# Reading an antibody interface with a bacterial nucleotidyltransferase domain

The target, a bacterial polymerase beta nucleotidyltransferase domain-containing protein: MRIMSQDIRAYLSESMQSDLNKVLSVLEKYDAEKVIVYGSVARGDYKDESDLDICVEGLDNEYFFMALAECMMASEHSVSMTDMSNASGYFRERILRKGKTVYERNRFEKRSGIRAGESEQSV

The starting antibody Fv: VH: EVQLVQSGAEVKKPGSSVKVSCKASGGSFGSHEMSWVRQAPGQGLEWMGGIFPIVGLTNYAQKFQGRVTITADESTSTAYMELSSLRSEDTAVYYCARRANKYRYLDSWGQGTLVTVSS VL: NFMLTQPHSVSESPGKTVTISCTRSSGSGKLYFVYWYQQRPGSAPTTVIYRNNKRASGVPDRFSGSIDSSSNSASLTISGLKTEDEADYYCQSLDSDTGSLVFGGGTKLTVL

The site combines a hydrophobic helical patch (target Phe65, Met66, Ala69, Met72 and Met73), the following loop around Glu76, an acidic loop from Asp48 to Asp51, and helical Glu14 and Lys22. Antibody residues are marked VH or VL and numbered sequentially along each chain; unmarked residues are the target's. All structures and binding outcomes here are computed predictions, not measurements. Each variant is built on the best design so far, the parent, and compared with it.

## The hydrophobic patch and its surroundings

What is the likely effect of VH Gly50 to Arg, VH Val55 to Leu and VH Lys102 to Val?

Result: Likely a large loss in binding. In the parent, VH Val55 rests against Phe65 and Met66, VH Gly50 grazes Met73, and VH Lys102 grazes Glu49 and Ser78. The variant cannot be placed reliably, so the cause stays open.

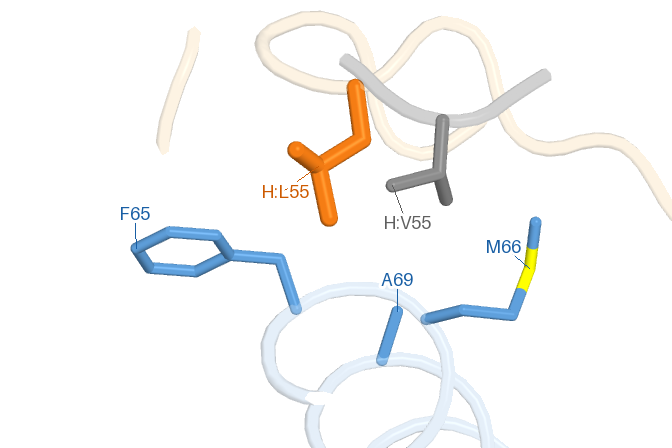
VH Val55 to Leu beside Phe65, Met66 and Ala69, with the old side chain gray, the new one orange and target residues blue. Only one of the repeated predictions is pictured each time, with dashes for its possible hydrogen bonds; the discussion ignores those that don't recur across predictions.

Does pairing VH Asn101 to Phe with VL Phe33 to His hurt or help?

Result: It hurts predicted binding badly. VH Asn101 originally contacts Met72, while VL Phe33 lies against Asp48, Glu76 and His77. Histidine may cover these loops less well, but no dependable complex emerges to check this.

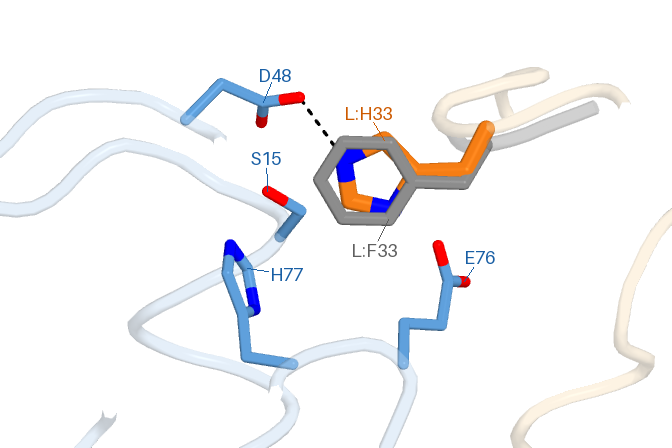
VL Phe33 to His among target Ser15, Asp48, Glu76 and His77.

Gain, loss or no change from VH Leu57 to Ser and VL Leu94 to Ile?

Result: A predicted loss. VH Leu57 spans Met66, Ala69, Glu70 and Met73, whereas serine only brushes Glu70 and Met73. VL Ile94 keeps leucine's contact with Glu76 but not Ser75, and the salt bridge from VL Asp97 to Lys22 disappears. Uncovering the hydrophobic patch plausibly contributes.

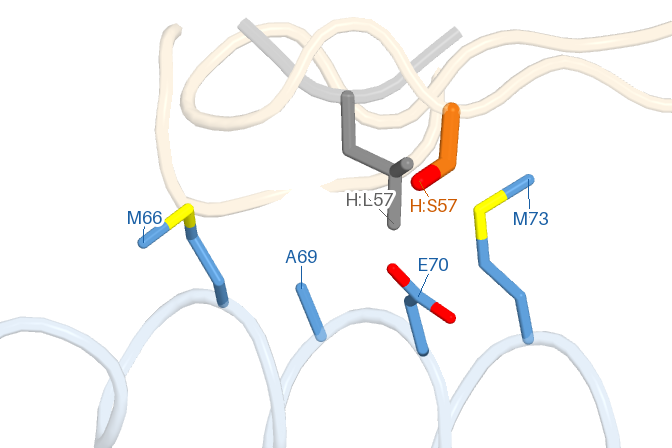
VH Leu57 to Ser beside target Met66, Ala69, Glu70 and Met73.

Is binding impaired by VH Phe52 to Ile and VL Ser96 to Gln?

Result: No, it is predicted to be roughly preserved, and the parent stays. VH Ile52 keeps Ala69 and Met73 but no longer packs against Met72, nor do VH Asn101 and VH Arg104. Where serine hardly reaches, VL Gln96 meets Lys22 and hydrogen-bonds to Ser18, Asp19 and the Ala74 backbone. These changes may offset each other.

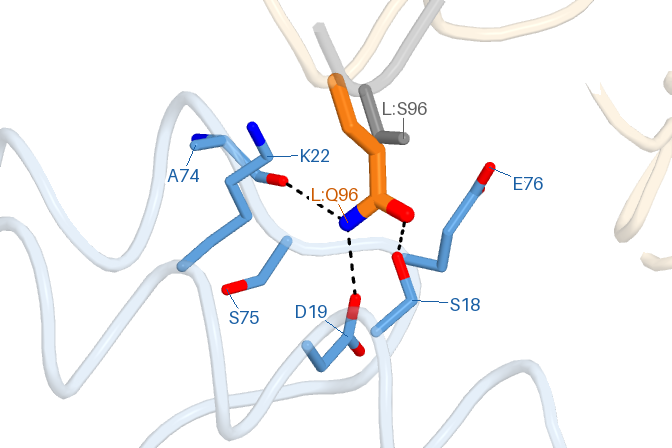
VL Ser96 to Gln near target Ser18, Asp19, Lys22 and Ala74.

Is a variant with VH Gly50 to Asp, VL Lys30 to Arg and VL Tyr35 to Gln better, worse or the same?

Result: Far worse in the prediction, with no trustworthy binding geometry. The parent's VL Lys30 forms a salt bridge with Glu14, and VL Tyr35 skims Glu76. Both charges at VH position 50 now accompany large losses, hinting at limited room, though neither is tested alone.

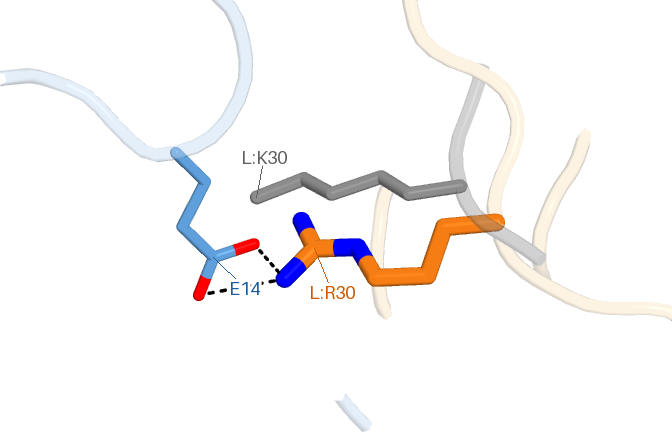
VL Lys30 to Arg beside target Glu14.

## Where the helix meets the Glu76 loop

What should we expect from VH Arg104 to Lys and VL Gly99 to Thr?

Result: Likely a gain in binding, and both mutations carry forward. VH Lys104 retains arginine's hydrogen bond to the Met72 backbone, bonds to the Ser75 backbone too, and contacts Glu76. Its ammonium group may suit the carbonyls exposed where a helix ends. VL Thr99 settles against Met73 and Ala74, where glycine offers little, although VL Asp97 loses its salt bridge.

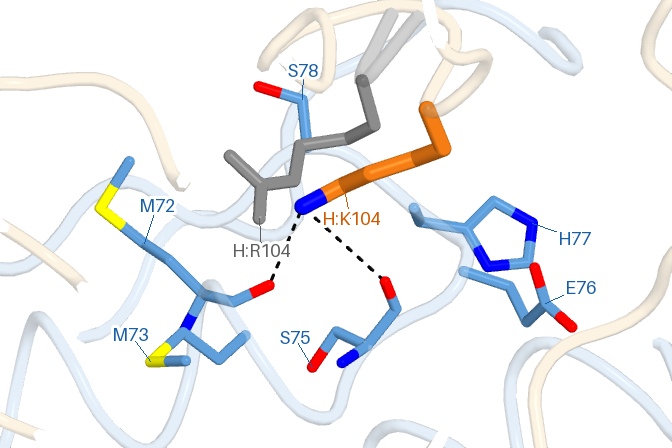
VH Arg104 to Lys near target Met72, Ser75, Glu76 and His77.

Do VL Leu94 to Arg, VL Asp97 to Tyr and VL Thr99 to Gln together hurt or help?

Result: They hurt modelled binding. VL Arg94 adds a salt bridge with Glu76 and hydrogen bonds to the Met73 and Ala74 backbones. However, VL Gln99 loses Met73, VH Arg99 loses its bond to that residue's backbone, and VL position 97 remains unengaged. The new bonds may not repay the cost of stripping water from arginine.

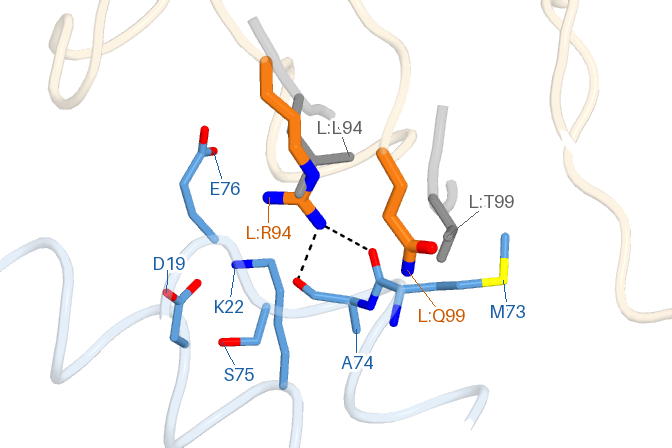
VL Leu94 to Arg and VL Thr99 to Gln near target Met73, Ala74 and Glu76.

Do VL Tyr35 to Ala and VL Ser96 to Asp bring gain, loss or no change?

Result: A large computed loss, leaving the antibody's placement uncertain. In this parent, VL Tyr35 hydrogen-bonds to Glu76, which alanine's side chain cannot do. VL Ser96 lightly touches Ser18, Lys22 and Ala74, and aspartate there might be repelled by nearby Asp19.

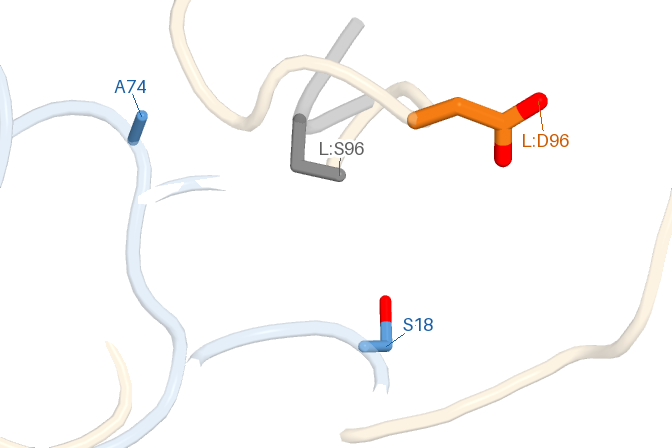
VL Ser96 to Asp, overlaid on the parent's pose, near target Ser18 and Ala74.

Is binding impaired by VH Ile54 to Phe and VL Leu94 to Phe?

Result: Not at all; it is predicted to be enhanced, and this becomes the parent. VH Phe54 reaches Phe65 and Ala69, where isoleucine makes no lasting contact. VL Phe94 keeps Glu76 and trades Ser75 for Ala74. The Lys22 salt bridge returns, while some VH contacts with Met72, Met73 and Glu49 lapse. Either ring, or both, may fill the interface better.

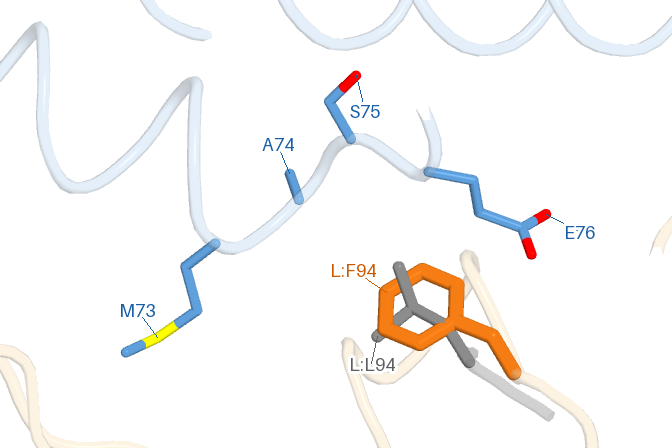
VL Leu94 to Phe beside target Met73, Ala74, Ser75 and Glu76.

## The rim and the acidic loop

Is binding better, worse or the same with VH Ser31 to Asn and VH Gly56 to Ser?

Result: About the same as modelled, so neither mutation is kept. Before and after, VH position 31 merely grazes Met72 and VH position 56 has no persistent partner, which probably explains the tolerance.

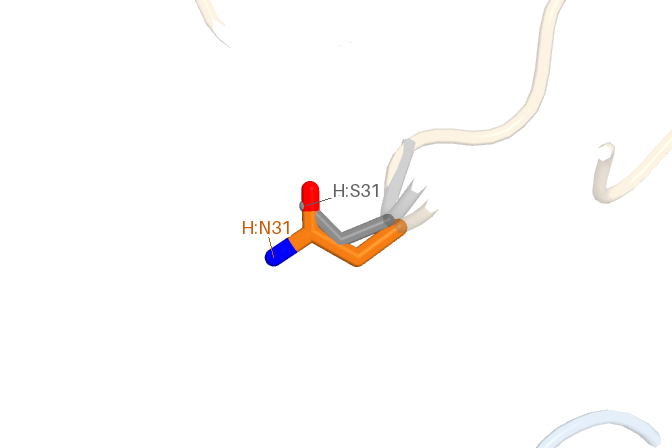
A close view of VH Ser31 to Asn.

What is the likely effect of VH Glu33 to Leu, VH Ala100 to Asp and VL Arg51 to Ile?

Result: Likely a gain in binding, and all three are kept. VL Arg51 gives up a salt bridge with Asp48 and a bond to the Glu76 backbone; isoleucine instead lies against Asp48 and Glu49. VH Leu33 touches Met73 less than glutamate does, and VH position 100 still lacks steady contact. The benefit may be indirect: VH Lys102 gains a salt bridge with Asp51 and a bond to the Glu49 backbone, while VH Asn59 meets Met73.

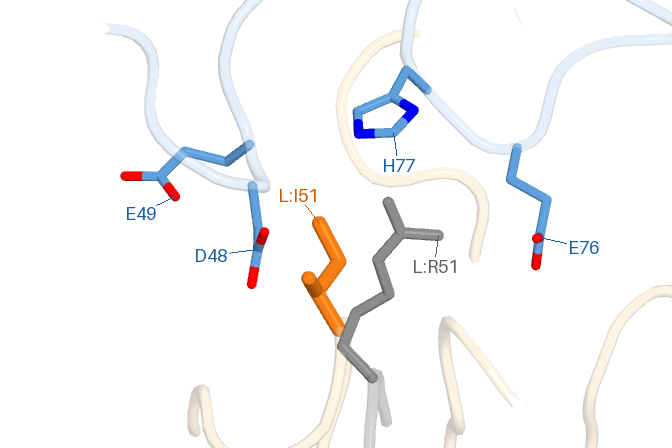
VL Arg51 to Ile near target Asp48, Glu49, Glu76 and His77.

Does combining VH Phe52 to Ile, VH Lys102 to Arg and VL Lys54 to Glu hurt or help?

Result: It hurts predicted binding severely, and no convincing complex forms. In the parent, VH Phe52 covers the hydrophobic patch, VH Lys102 pairs with Asp51 and VL Lys54 with Glu49. Since an earlier variant tolerates VH Ile52, charge reversal beside the acidic loop is the leading suspect, though unproven.

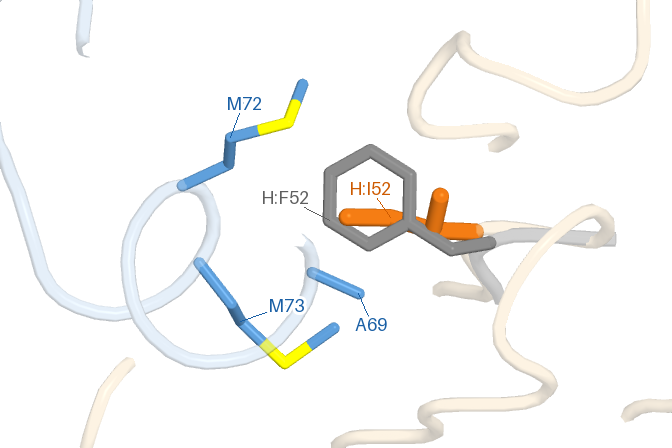
VH Phe52 to Ile, overlaid on the parent's pose, beside target Ala69, Met72 and Met73.

## The surface from Phe65 to Ser78

Gain, loss or no change from VH Phe54 to Tyr, VH Val55 to Leu and VL Ser96 to Thr?

Result: A large predicted loss, without a reliable structure. The parent's VH Phe54 and VH Val55 together cover Phe65, Met66 and Ala69, while VL Ser96 is peripheral. VH Leu55 now appears in two large losses, suggesting a tight fit, but the added tyrosine hydroxyl could also matter.

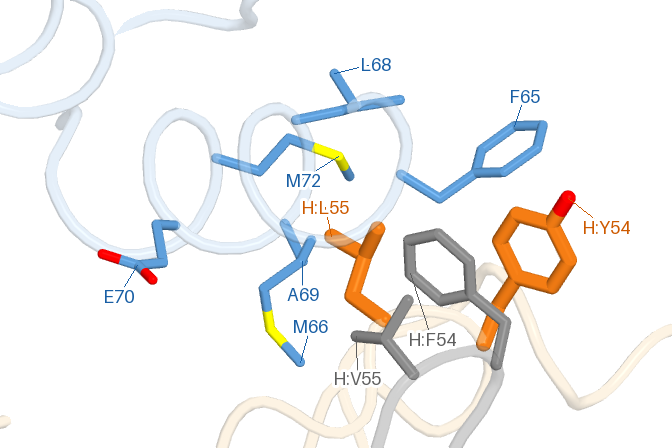
VH Val55 to Leu and VH Phe54 to Tyr, overlaid on the parent's pose, near target Phe65, Met66 and Ala69.

Is binding impaired by VH Asn101 to Gly, VH Lys104 to Ser and VL Ser96 to Asn?

Result: Yes, it is expected to be greatly impaired. VH Lys104 hydrogen-bonds to the backbones of Met72, Ser75 and His77, and serine appears too short to substitute. VH Gly101 loses a backbone bond to Ser78, VL Asn96 remains marginal, and VL Ile51 leaves the acidic loop.

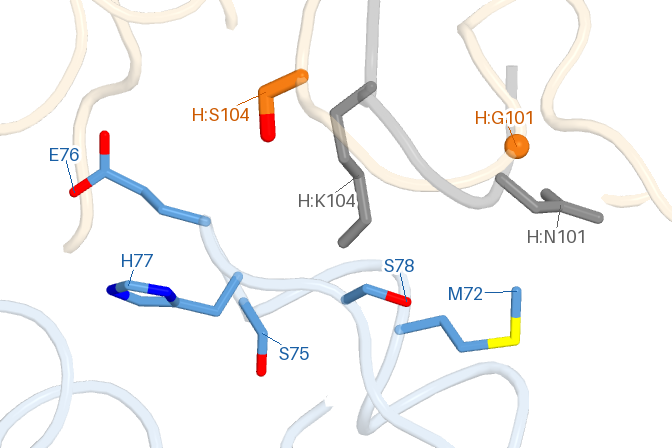
VH Lys104 to Ser and VH Asn101 to Gly near target Met72, Ser75, His77 and Ser78.

Is a variant with VH Phe52 to Ser, VH Thr58 to Arg and VH Arg99 to Asn better, worse or the same?

Result: Far worse by prediction, with no settled placement. In the parent, VH Thr58 and VH Arg99 scarcely meet the target, whereas VH Phe52 covers Ala69, Met72 and Met73. Losing that hydrophobic bulk is a plausible cause.

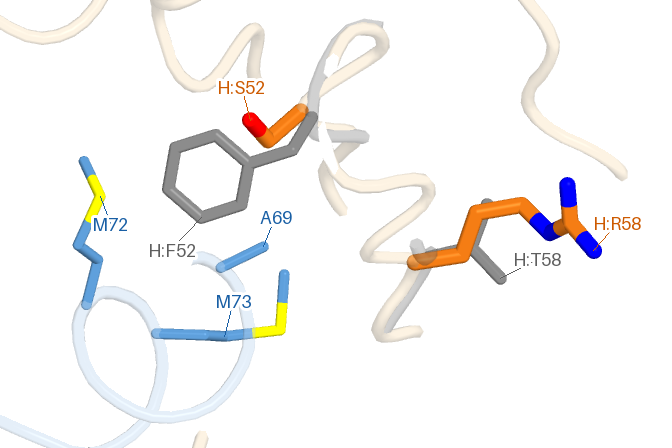
VH Phe52 to Ser and VH Thr58 to Arg, overlaid on the parent's pose, near target Ala69, Met72 and Met73.

## The whole interface

The best design carries VH Glu33 to Leu, VH Ile54 to Phe, VH Ala100 to Asp, VH Arg104 to Lys, VL Arg51 to Ile, VL Leu94 to Phe and VL Gly99 to Thr. Its interface is confidently modelled, and its predicted binding is far better than the starting antibody's.

Its sequence: VH: EVQLVQSGAEVKKPGSSVKVSCKASGGSFGSHLMSWVRQAPGQGLEWMGGIFPFVGLTNYAQKFQGRVTITADESTSTAYMELSSLRSEDTAVYYCARRDNKYKYLDSWGQGTLVTVSS VL: NFMLTQPHSVSESPGKTVTISCTRSSGSGKLYFVYWYQQRPGSAPTTVIYINNKRASGVPDRFSGSIDSSSNSASLTISGLKTEDEADYYCQSFDSDTTSLVFGGGTKLTVL

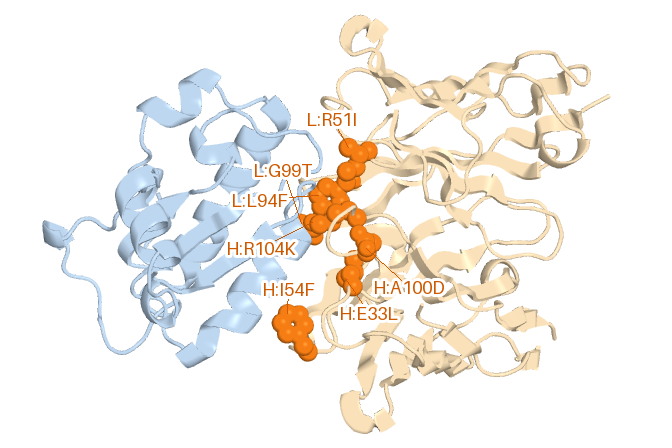
The final complex, with the target pale blue, the antibody pale orange and mutated side chains as orange spheres.

What does this target want? The predictions favor hydrophobic cover from Phe65 to Ala74, supplied by VH Phe52, VH Phe54, VH Val55 and VH Leu57, with VL Phe94 and VL Thr99 at the helix end. They favor VH Lys104 bonding to the backbone there, and aromatic VL Tyr32 and VL Phe33 against Glu76. Complementary charges surround this core: VH Lys102 with Asp51, VL Lys54 with Glu49, VL Lys30 with Glu14, and VL Asp97 with Lys22.

They disfavor variants that put serine at VH positions 52, 57 or 104, enlarge VH Gly50 or VH Val55, remove the VL Tyr35 ring, or make VL position 54 acidic. Because every variant combines mutations, each of these preferences remains an inference.